Side-chain edits in a minibinder against a mycobacterial DUF559 protein

A leucine in a short helical stretch, flanked by a proline and a phenylalanine, marked the site studied on a DUF559 domain-containing protein from Mycobacterium. All structures and effects on binding were computed from modelled interfaces, and none was measured.

Target sequence: MTTLARTAFDLARQLAIREAVARLDALKRATPFSIEDVLLIARQHPGARGLRQLRAVLARVDPGAASPKETWLRLLLVDAGFPAPQTQIPVVANYRTVALLDMGWPLFRVAVEYDGDQHRTSRRQYVRDMRRLQELEELGWIIIRVIGEDRPEDIVRKTREALQRRGYRDTYTTHATGRGA

Starting binder, 73 residues: MTWKEKKLLSLYNLVYDGYSREEIIKQFKEYYGKLPDEDGNTEELLEKVLKWYDKNGNSQPKKFEEFKKEIEK

A model of the two together, with the target as the first chain:
Amino acid sequence: MTTLARTAFDLARQLAIREAVARLDALKRATPFSIEDVLLIARQHPGARGLRQLRAVLARVDPGAASPKETWLRLLLVDAGFPAPQTQIPVVANYRTVALLDMGWPLFRVAVEYDGDQHRTSRRQYVRDMRRLQELEELGWIIIRVIGEDRPEDIVRKTREALQRRGYRDTYTTHATGRGA
Amino acid sequence: MTWKEKKLLSLYNLVYDGYSREEIIKQFKEYYGKLPDEDGNTEELLEKVLKWYDKNGNSQPKKFEEFKKEIEK
């Protein structure tokens, strides 16, 4: 039983769910711990407070979220009912990885990127970002860029529209259509 | 695009991006495996793409239309 697993156990039970997921994402990214080891600790402490939250938090941990903002965005998408997005998505061209996208759905080539850079002090960085976006679109990706001012409901709506353009159907509504375009 | 073609495009995307055999199966089934198989070919498409994958290794397919022709024949 590792000190890291005990730390995750304590944090997951004691913090608010979104904060706990963000902290465990960061912890697991920096120094991998086993979800199973944390569950083992839970079995050894059946009377501990917060075990229901612990299980909810552990089910949501993904070390591929590189910041608390990416964790928040991923949880927004999960809580909206989309399939769980993959984090750290490689985009490949000519047998090389040319980009890593924050999160999204490779099945549909839809990605959601948190744009935390509000300060444009480097013209070269701006041009590089524009060329990267153009290359991704030429490869067939729909990229939804999210900034801090965006409303959650608008992020969800844009994401649903993008996924639906790529053939996404909600699981419980699949009998309504039989004809693709 | 037909529903069959949309499913095949999803598989093509995963193959093109270099996902492993196990990850292709996992991602495809997590979404399409929960849907009714309205056109009756979901499992067959996966099997054909995996056969292509096993023959071609980590090679990227070129264009979707060429990939589609190989899978259908």

That leucine, target Leu107, was contacted from the binder's first helix by Ser10, Asn13 and Leu14, and from its second by Tyr31. Around it lay target Gln86, Pro106, Phe108, Arg109 and Arg169. Each trial edited the best binder so far, called the parent sequence, and was compared with it.

Trial 1 combined W3R, S10A and L35S. Binder Trp3 had rested against target Arg169, Ser10 had hydrogen-bonded to the Leu107 backbone, and Leu35 had touched Thr174. Swapped into the parent sequence, these edits were predicted to impair binding severely. No reliable complex emerged. Alanine lacks serine's hydroxyl, and arginine might repel Arg169, but the effects were not separated.

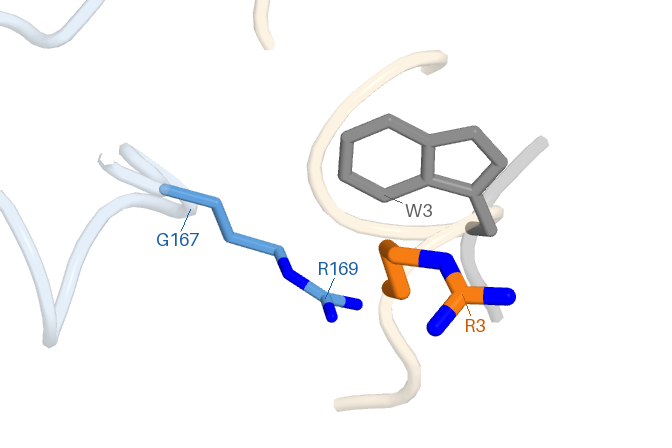
W3R beside target Gly167 and Arg169, with the old side chain gray, the new one orange and target residues blue. The close-ups each come from a single predicted structure, whose polar contacts are dashed; only those that persist from model to model count as bonds in the text.

Trial 2 made Q27R, K34Q and E38Q. Binder Gln27 had hydrogen-bonded to target Gln86, Lys34 had no stable partner, and Glu38 had formed a salt bridge with Arg169. The variant was expected to lose much of its affinity. It could not be placed with confidence, and disruption of the Gln86 bond was one possible cause.

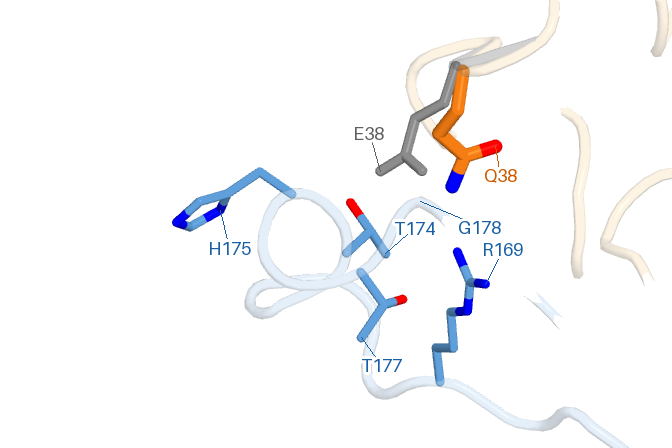
E38Q near target Arg169, Thr174 and His175.

Trial 3 tested E38K alone, reversing the charge of the binder loop residue paired with target Arg169. Given this edit, the model expected improved binding. Lys38 made no lasting target contact, so the contacts did not explain the gain, although the salt bridge was evidently dispensable. E38K entered the parent sequence.

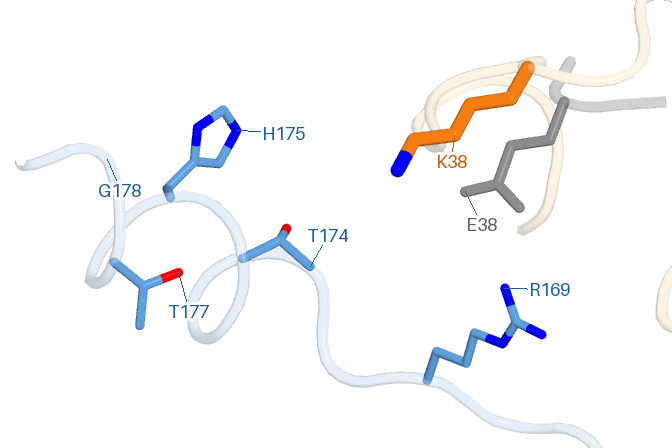
E38K near target Arg169, Thr174 and His175.

Trial 4 combined W3Y, S10V and Y31L. Binder Trp3 had contacted target Arg169, and Ser10 the Leu107 backbone. Tyr31 had nestled against Leu107, Phe108 and Tyr168 while hydrogen-bonding to the Arg169 backbone. Introduced together, the edits sharply impaired predicted binding. No dependable arrangement was found, perhaps because valine and leucine cannot form side-chain hydrogen bonds.

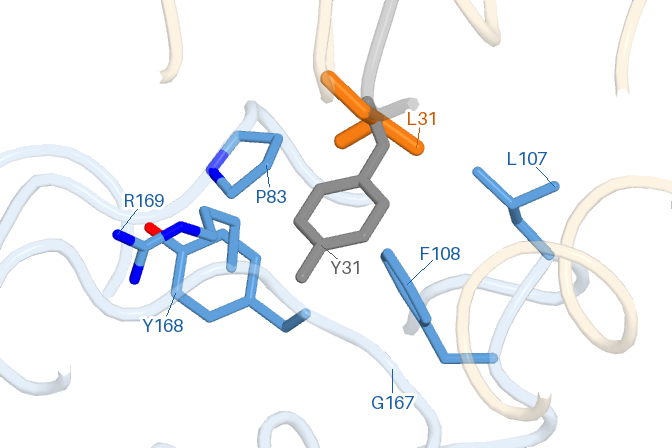
Y31L among target Leu107, Phe108, Tyr168 and Arg169.

Trial 5 made S10L, Y32R and Q60L. Binder Ser10 and Tyr32 had both touched target Leu107, and Gln60 had lain against Tyr95. The variant was predicted to lose affinity heavily. Its position was unresolved. A larger residue at 10 and a charge at 32 might each have suited the surroundings of Leu107 poorly.

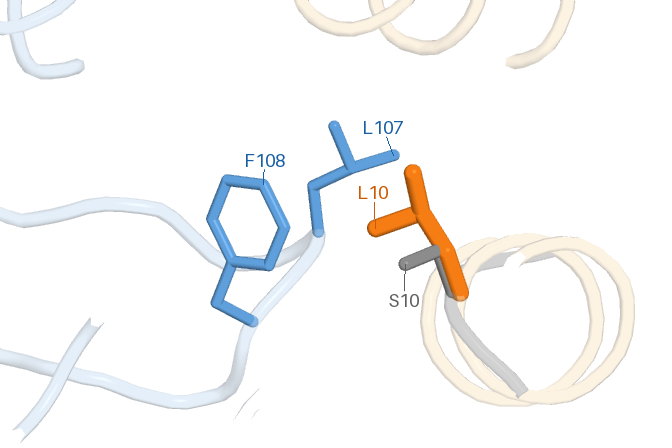
S10L beside target Leu107 and Phe108.

Trial 6 paired Y31Q with L35Y. Binder Tyr31 had linked the target's Leu107 patch to the Arg169 backbone, and Leu35 in this parent had touched Thr171. With both edits, the model expected greatly diminished binding. No credible complex formed. Losing the ring at 31, adding bulk at 35, or both could have been responsible.

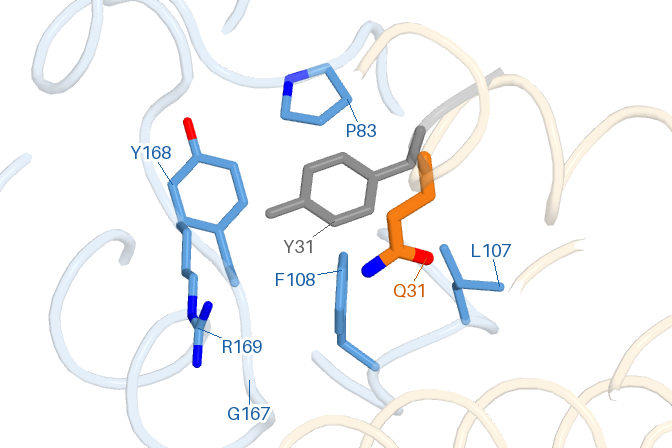
Y31Q among target Leu107, Phe108, Tyr168 and Arg169.

Trial 7 made W3F and L9Q in the first helix. Binder Trp3 had leaned on target Arg169, whereas Leu9 had no consistent contact. Placed in the parent sequence, the pair boosted predicted binding. Phe3 still met Arg169, and Gln9 stayed off the interface. A smaller ring apparently sufficed beside the arginine, but the source of the gain was unclear. Both edits were carried forward.

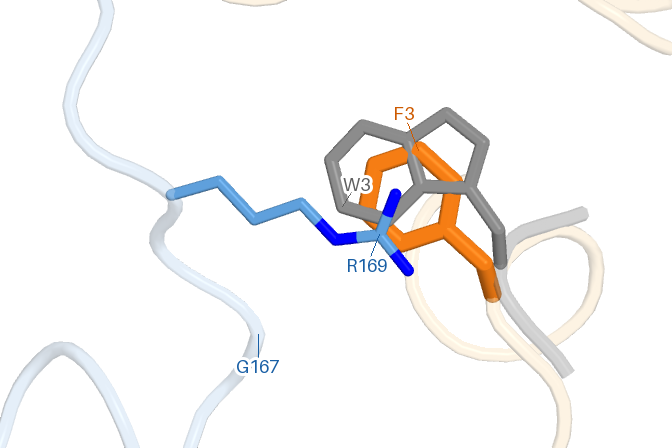
W3F beside target Gly167 and Arg169.

Trial 8 combined S10M, D17Y and Y31Q. Binder Ser10 and Tyr31 had flanked target Leu107, and Asp17 had formed a salt bridge with Arg109. A large loss of affinity was predicted. The binder found no convincing placement, plausibly because the serine hydroxyl, the charge pair and the tyrosine ring disappeared together.

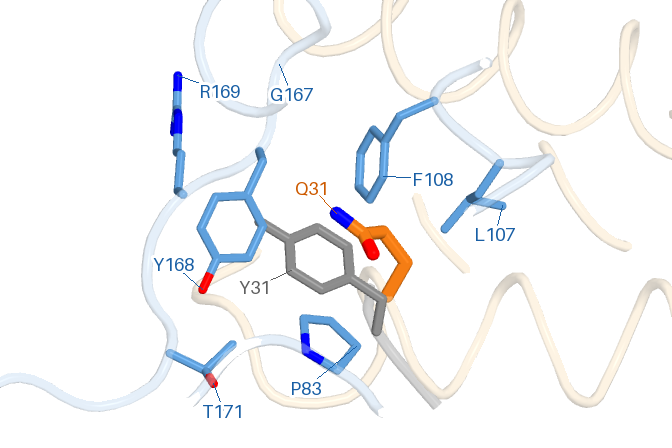
Y31Q near target Pro83, Leu107, Phe108 and Tyr168.

Trial 9 tested N13Q alone. Binder Asn13 had lain against target Arg109 and hydrogen-bonded to both it and the Leu107 backbone. Given the edit, the model expected much weaker binding. No trustworthy complex was obtained. Glutamine carries the same amide one methylene farther out, which suggested that an amide here needed the shorter reach to make those bonds.

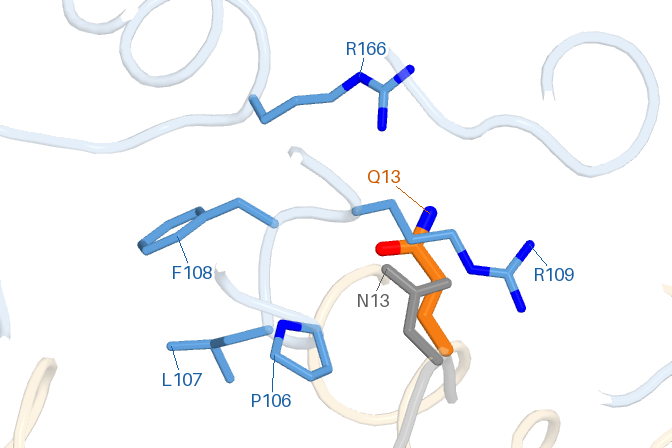
N13Q beside target Leu107, Phe108 and Arg109.

Trial 10 made F3Y, N13I and Y16R. Binder Phe3 had contacted target Arg169, Asn13 had bonded to Leu107 and Arg109, and Tyr16 had grazed Val92, Arg109 and Leu139. These edits were computed to impair binding greatly. The binder adopted a different pose, with Ile13 against Pro83 and Phe108, Arg16 skimming Pro83 and Thr171, and Tyr3 disengaged. Losing the asparagine's bonds, or bringing a positive charge near Arg109, might have displaced it.

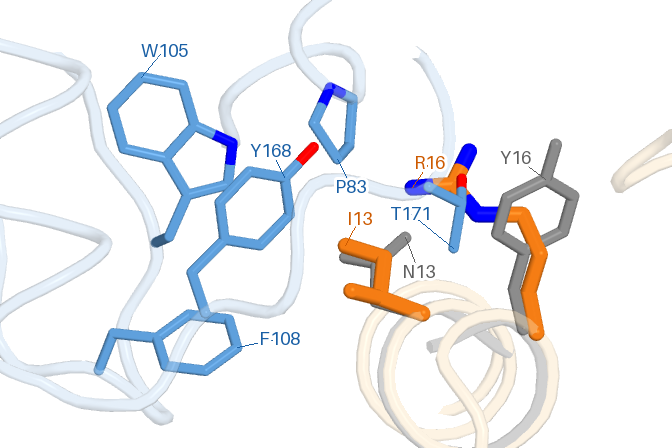
N13I and Y16R with target Pro83, Phe108 and Thr171.

Trial 11 tested Q27G alone, removing the second-helix side chain that had hydrogen-bonded to target Gln86. The variant was expected to lose a great deal of affinity. Gly27 only brushed Leu107, and binder Tyr19 no longer rested against Gln86. Gln27 thus seemed to support neighbouring contacts as well as its own, although glycine could also have destabilized the helix.

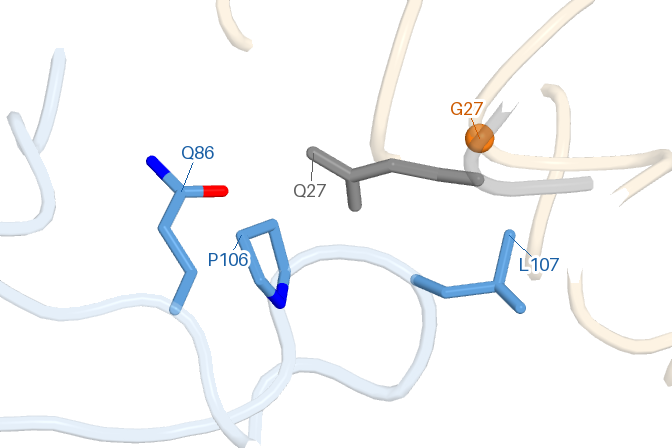
Q27G near target Gln86, Pro106 and Leu107.

Trial 12 paired Y31Q with Q60S. Binder Tyr31 had contacted target Leu107, Phe108, Tyr168 and the Arg169 backbone, and Gln60 had touched Tyr95. For this pair, the model expected diminished binding. Gln31 kept the tyrosine's partners, but Ser60 lost Tyr95. Binder Tyr32 gained a hydrogen bond to the Gly167 backbone and Leu35 met Arg169, while the Asn13 bond to Arg109, the Gln27 bond to Gln86 and Tyr19's packing against Gln86 were lost. The binder appeared to have shifted at the expense of these polar anchors.

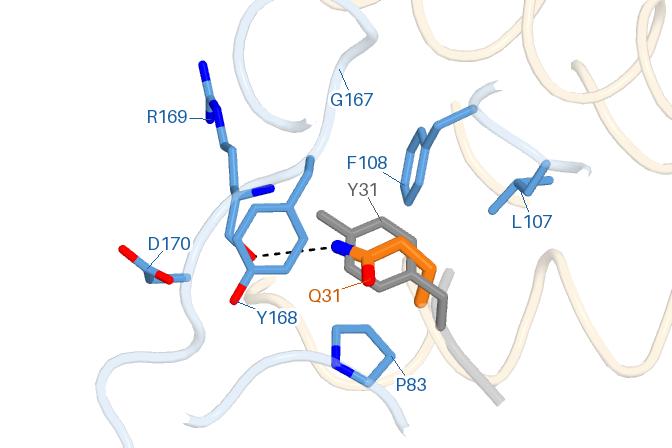
Y31Q with target Leu107, Phe108, Tyr168 and Arg169.

Trial 13 combined L14D, Y19F and Q27T. Binder Leu14 had covered target Pro106 and Leu107, while Tyr19 and Gln27 had hydrogen-bonded to Gln86. In the parent sequence, these edits badly impaired predicted binding. The modelled complex was unreliable. Probable liabilities were a charge facing nonpolar residues, the missing hydroxyl at 19 and the shorter reach at 27.

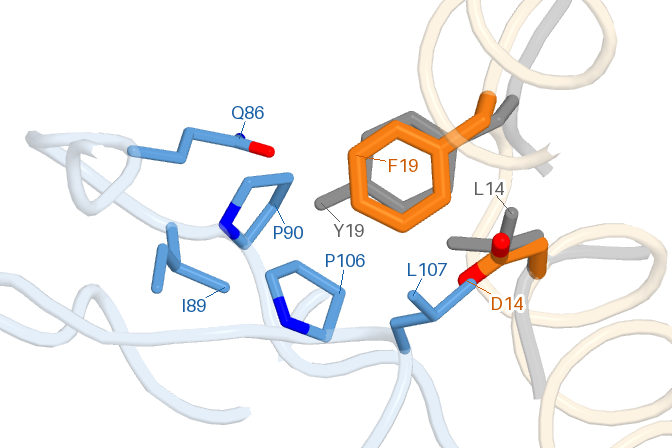
Y19F and L14D near target Gln86, Pro106 and Leu107.

Trial 14 made L14M and Y19E. Binder Leu14 had contacted target Pro106 and Leu107, and Tyr19 had lain across Gln86 and Pro106. The variant was predicted to lose substantial affinity. It moved to another surface, where Met14 met Pro46 and Gly47 and Glu19 formed a salt bridge with Arg55. The original site probably depended on the fit of one or both replaced side chains.

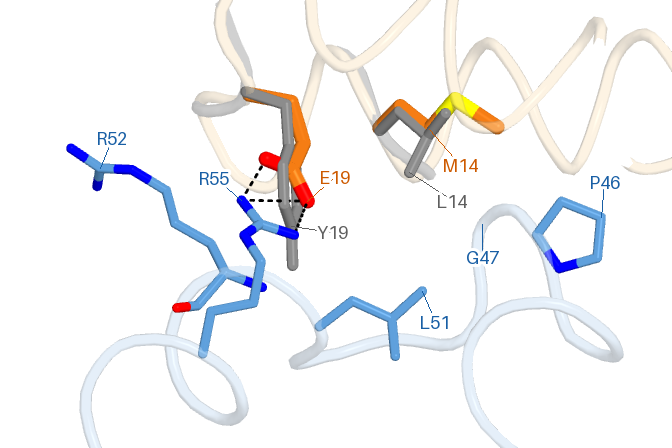
Y19E and L14M with target Pro46, Gly47 and Arg55.

Trial 15 made F28M and Y32F in the second helix. Binder Phe28 had lightly touched target Leu107, and Tyr32 had sat against it. Given these edits, the model expected far poorer binding. Both Met28 and Phe32 contacted Leu107, so the contacts offered no explanation, and preserving nonpolar character was evidently not enough.

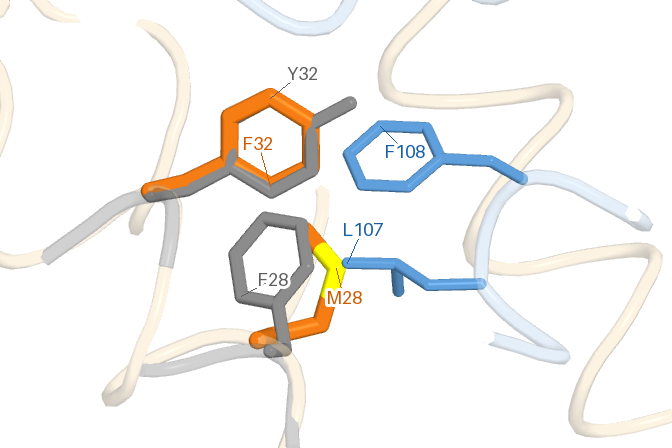
Y32F and F28M beside target Leu107 and Phe108.

Trial 16 combined N13W, D17F and L35N. Binder Asn13 had bonded to target Leu107 and Arg109, Asp17 had paired with Arg109, and Leu35 had touched Thr171. Swapped in together, they strongly impaired predicted binding. Trp13 and Phe17 both met Arg109 and Leu139, Phe17 also reached Val91 and Trp141, and Asn35 grazed Thr171 and Tyr172. The salt bridge vanished, as did the contacts of binder Tyr19 with Gln86 and Gln60 with Tyr95. The added packing apparently failed to repay those losses.

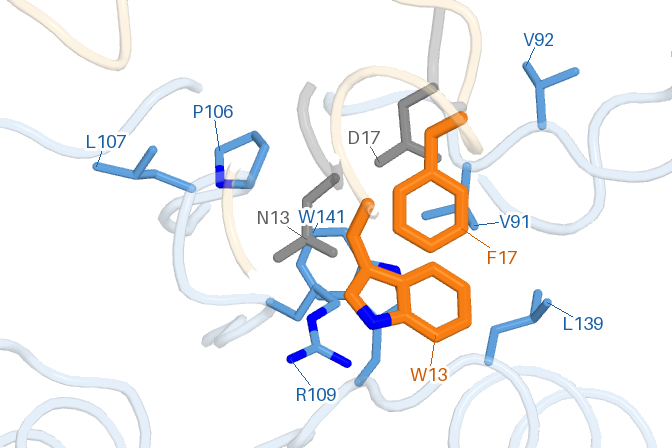
D17F and N13W with target Val91, Arg109, Leu139 and Trp141.

Trial 17 made F3Y, N13W and N58S. Binder Phe3 had contacted target Arg169, Asn13 had bonded to Leu107 and Arg109, and Asn58 had no regular partner. The variant was predicted to gain affinity. Tyr3 retained Arg169, Trp13 settled against Phe108, Arg109 and Arg166, and Ser58 brushed Tyr95. Binder Tyr16 and Phe28 engaged Leu139 and Leu107, respectively, while Lys6 and Leu35 lost their packing against Gly167 and Thr171. A broad indole suits arginine side chains and might have compensated for the lost hydrogen bonds, with Asp17 preserved this time, but no edit was isolated. All three were carried forward.

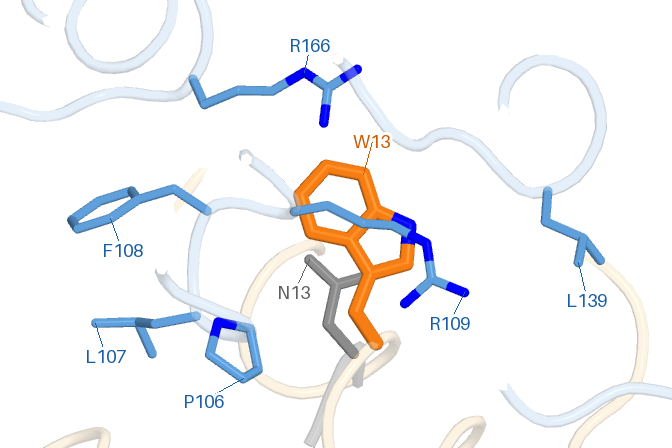
N13W among target Phe108, Arg109 and Arg166.

Trial 18 combined W13Q, D17W and Q60L. Binder Trp13 had contacted target Phe108, Arg109 and Arg166, Asp17 had paired with Arg109, and Gln60 had touched Tyr95. Given these edits, the model expected sharply diminished binding. The pose changed: Gln13 met Pro83 and hydrogen-bonded to the Ala84 backbone, Trp17 met Pro83 and Tyr168, and Leu60 was left free. Replacing both partners of Arg109 probably released the first helix.

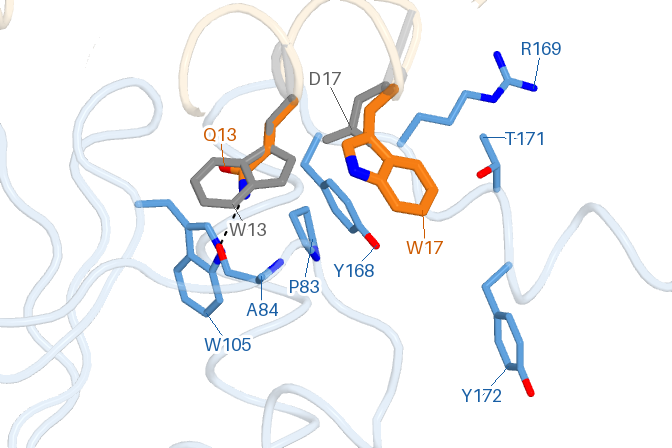
W13Q and D17W with target Pro83, Ala84 and Tyr168.

The best design came from trial 17 and differed from the start by W3Y, L9Q, N13W, E38K and N58S. Its predicted binding was far better than the starting binder's, and its interface was modelled with confidence.

Final sequence: MTYKEKKLQSLYWLVYDGYSREEIIKQFKEYYGKLPDKDGNTEELLEKVLKWYDKNGSSQPKKFEEFKKEIEK

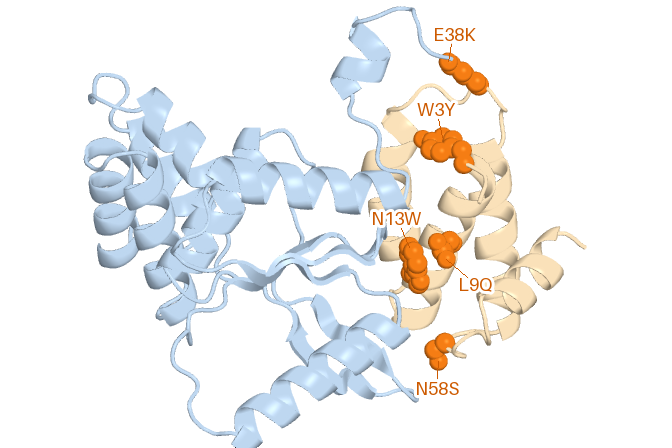
The whole final complex, with the target pale blue, the binder pale orange and side chains differing from the start as orange spheres.

The predictions favored surrounding target Leu107 with nonpolar and aromatic side chains at binder positions 14, 28, 31 and 32, with the small Ser10 hydrogen-bonding to its backbone. At the edges, they favored Tyr19 and Gln27 as hydrogen-bond partners for target Gln86, the acidic Asp17 opposite Arg109, and an aromatic ring at position 3 against Arg169. Position 13 accommodated a short amide or, alongside Asp17, a tryptophan spanning target Phe108, Arg109 and Arg166. Binder Lys6, Tyr16 and Gln60 completed the interface at the target's Arg165 backbone, Leu139 and Tyr95.

The predictions argued against glutamine at 13, glycine at 27 and an acid at 38 in place of lysine. Every variant replacing binder Ser10, Leu14, Asp17, Tyr19, Tyr31 or Tyr32 also fared worse, although always with other edits present. Keeping those residues was therefore favored, even over conservative replacements or added packing.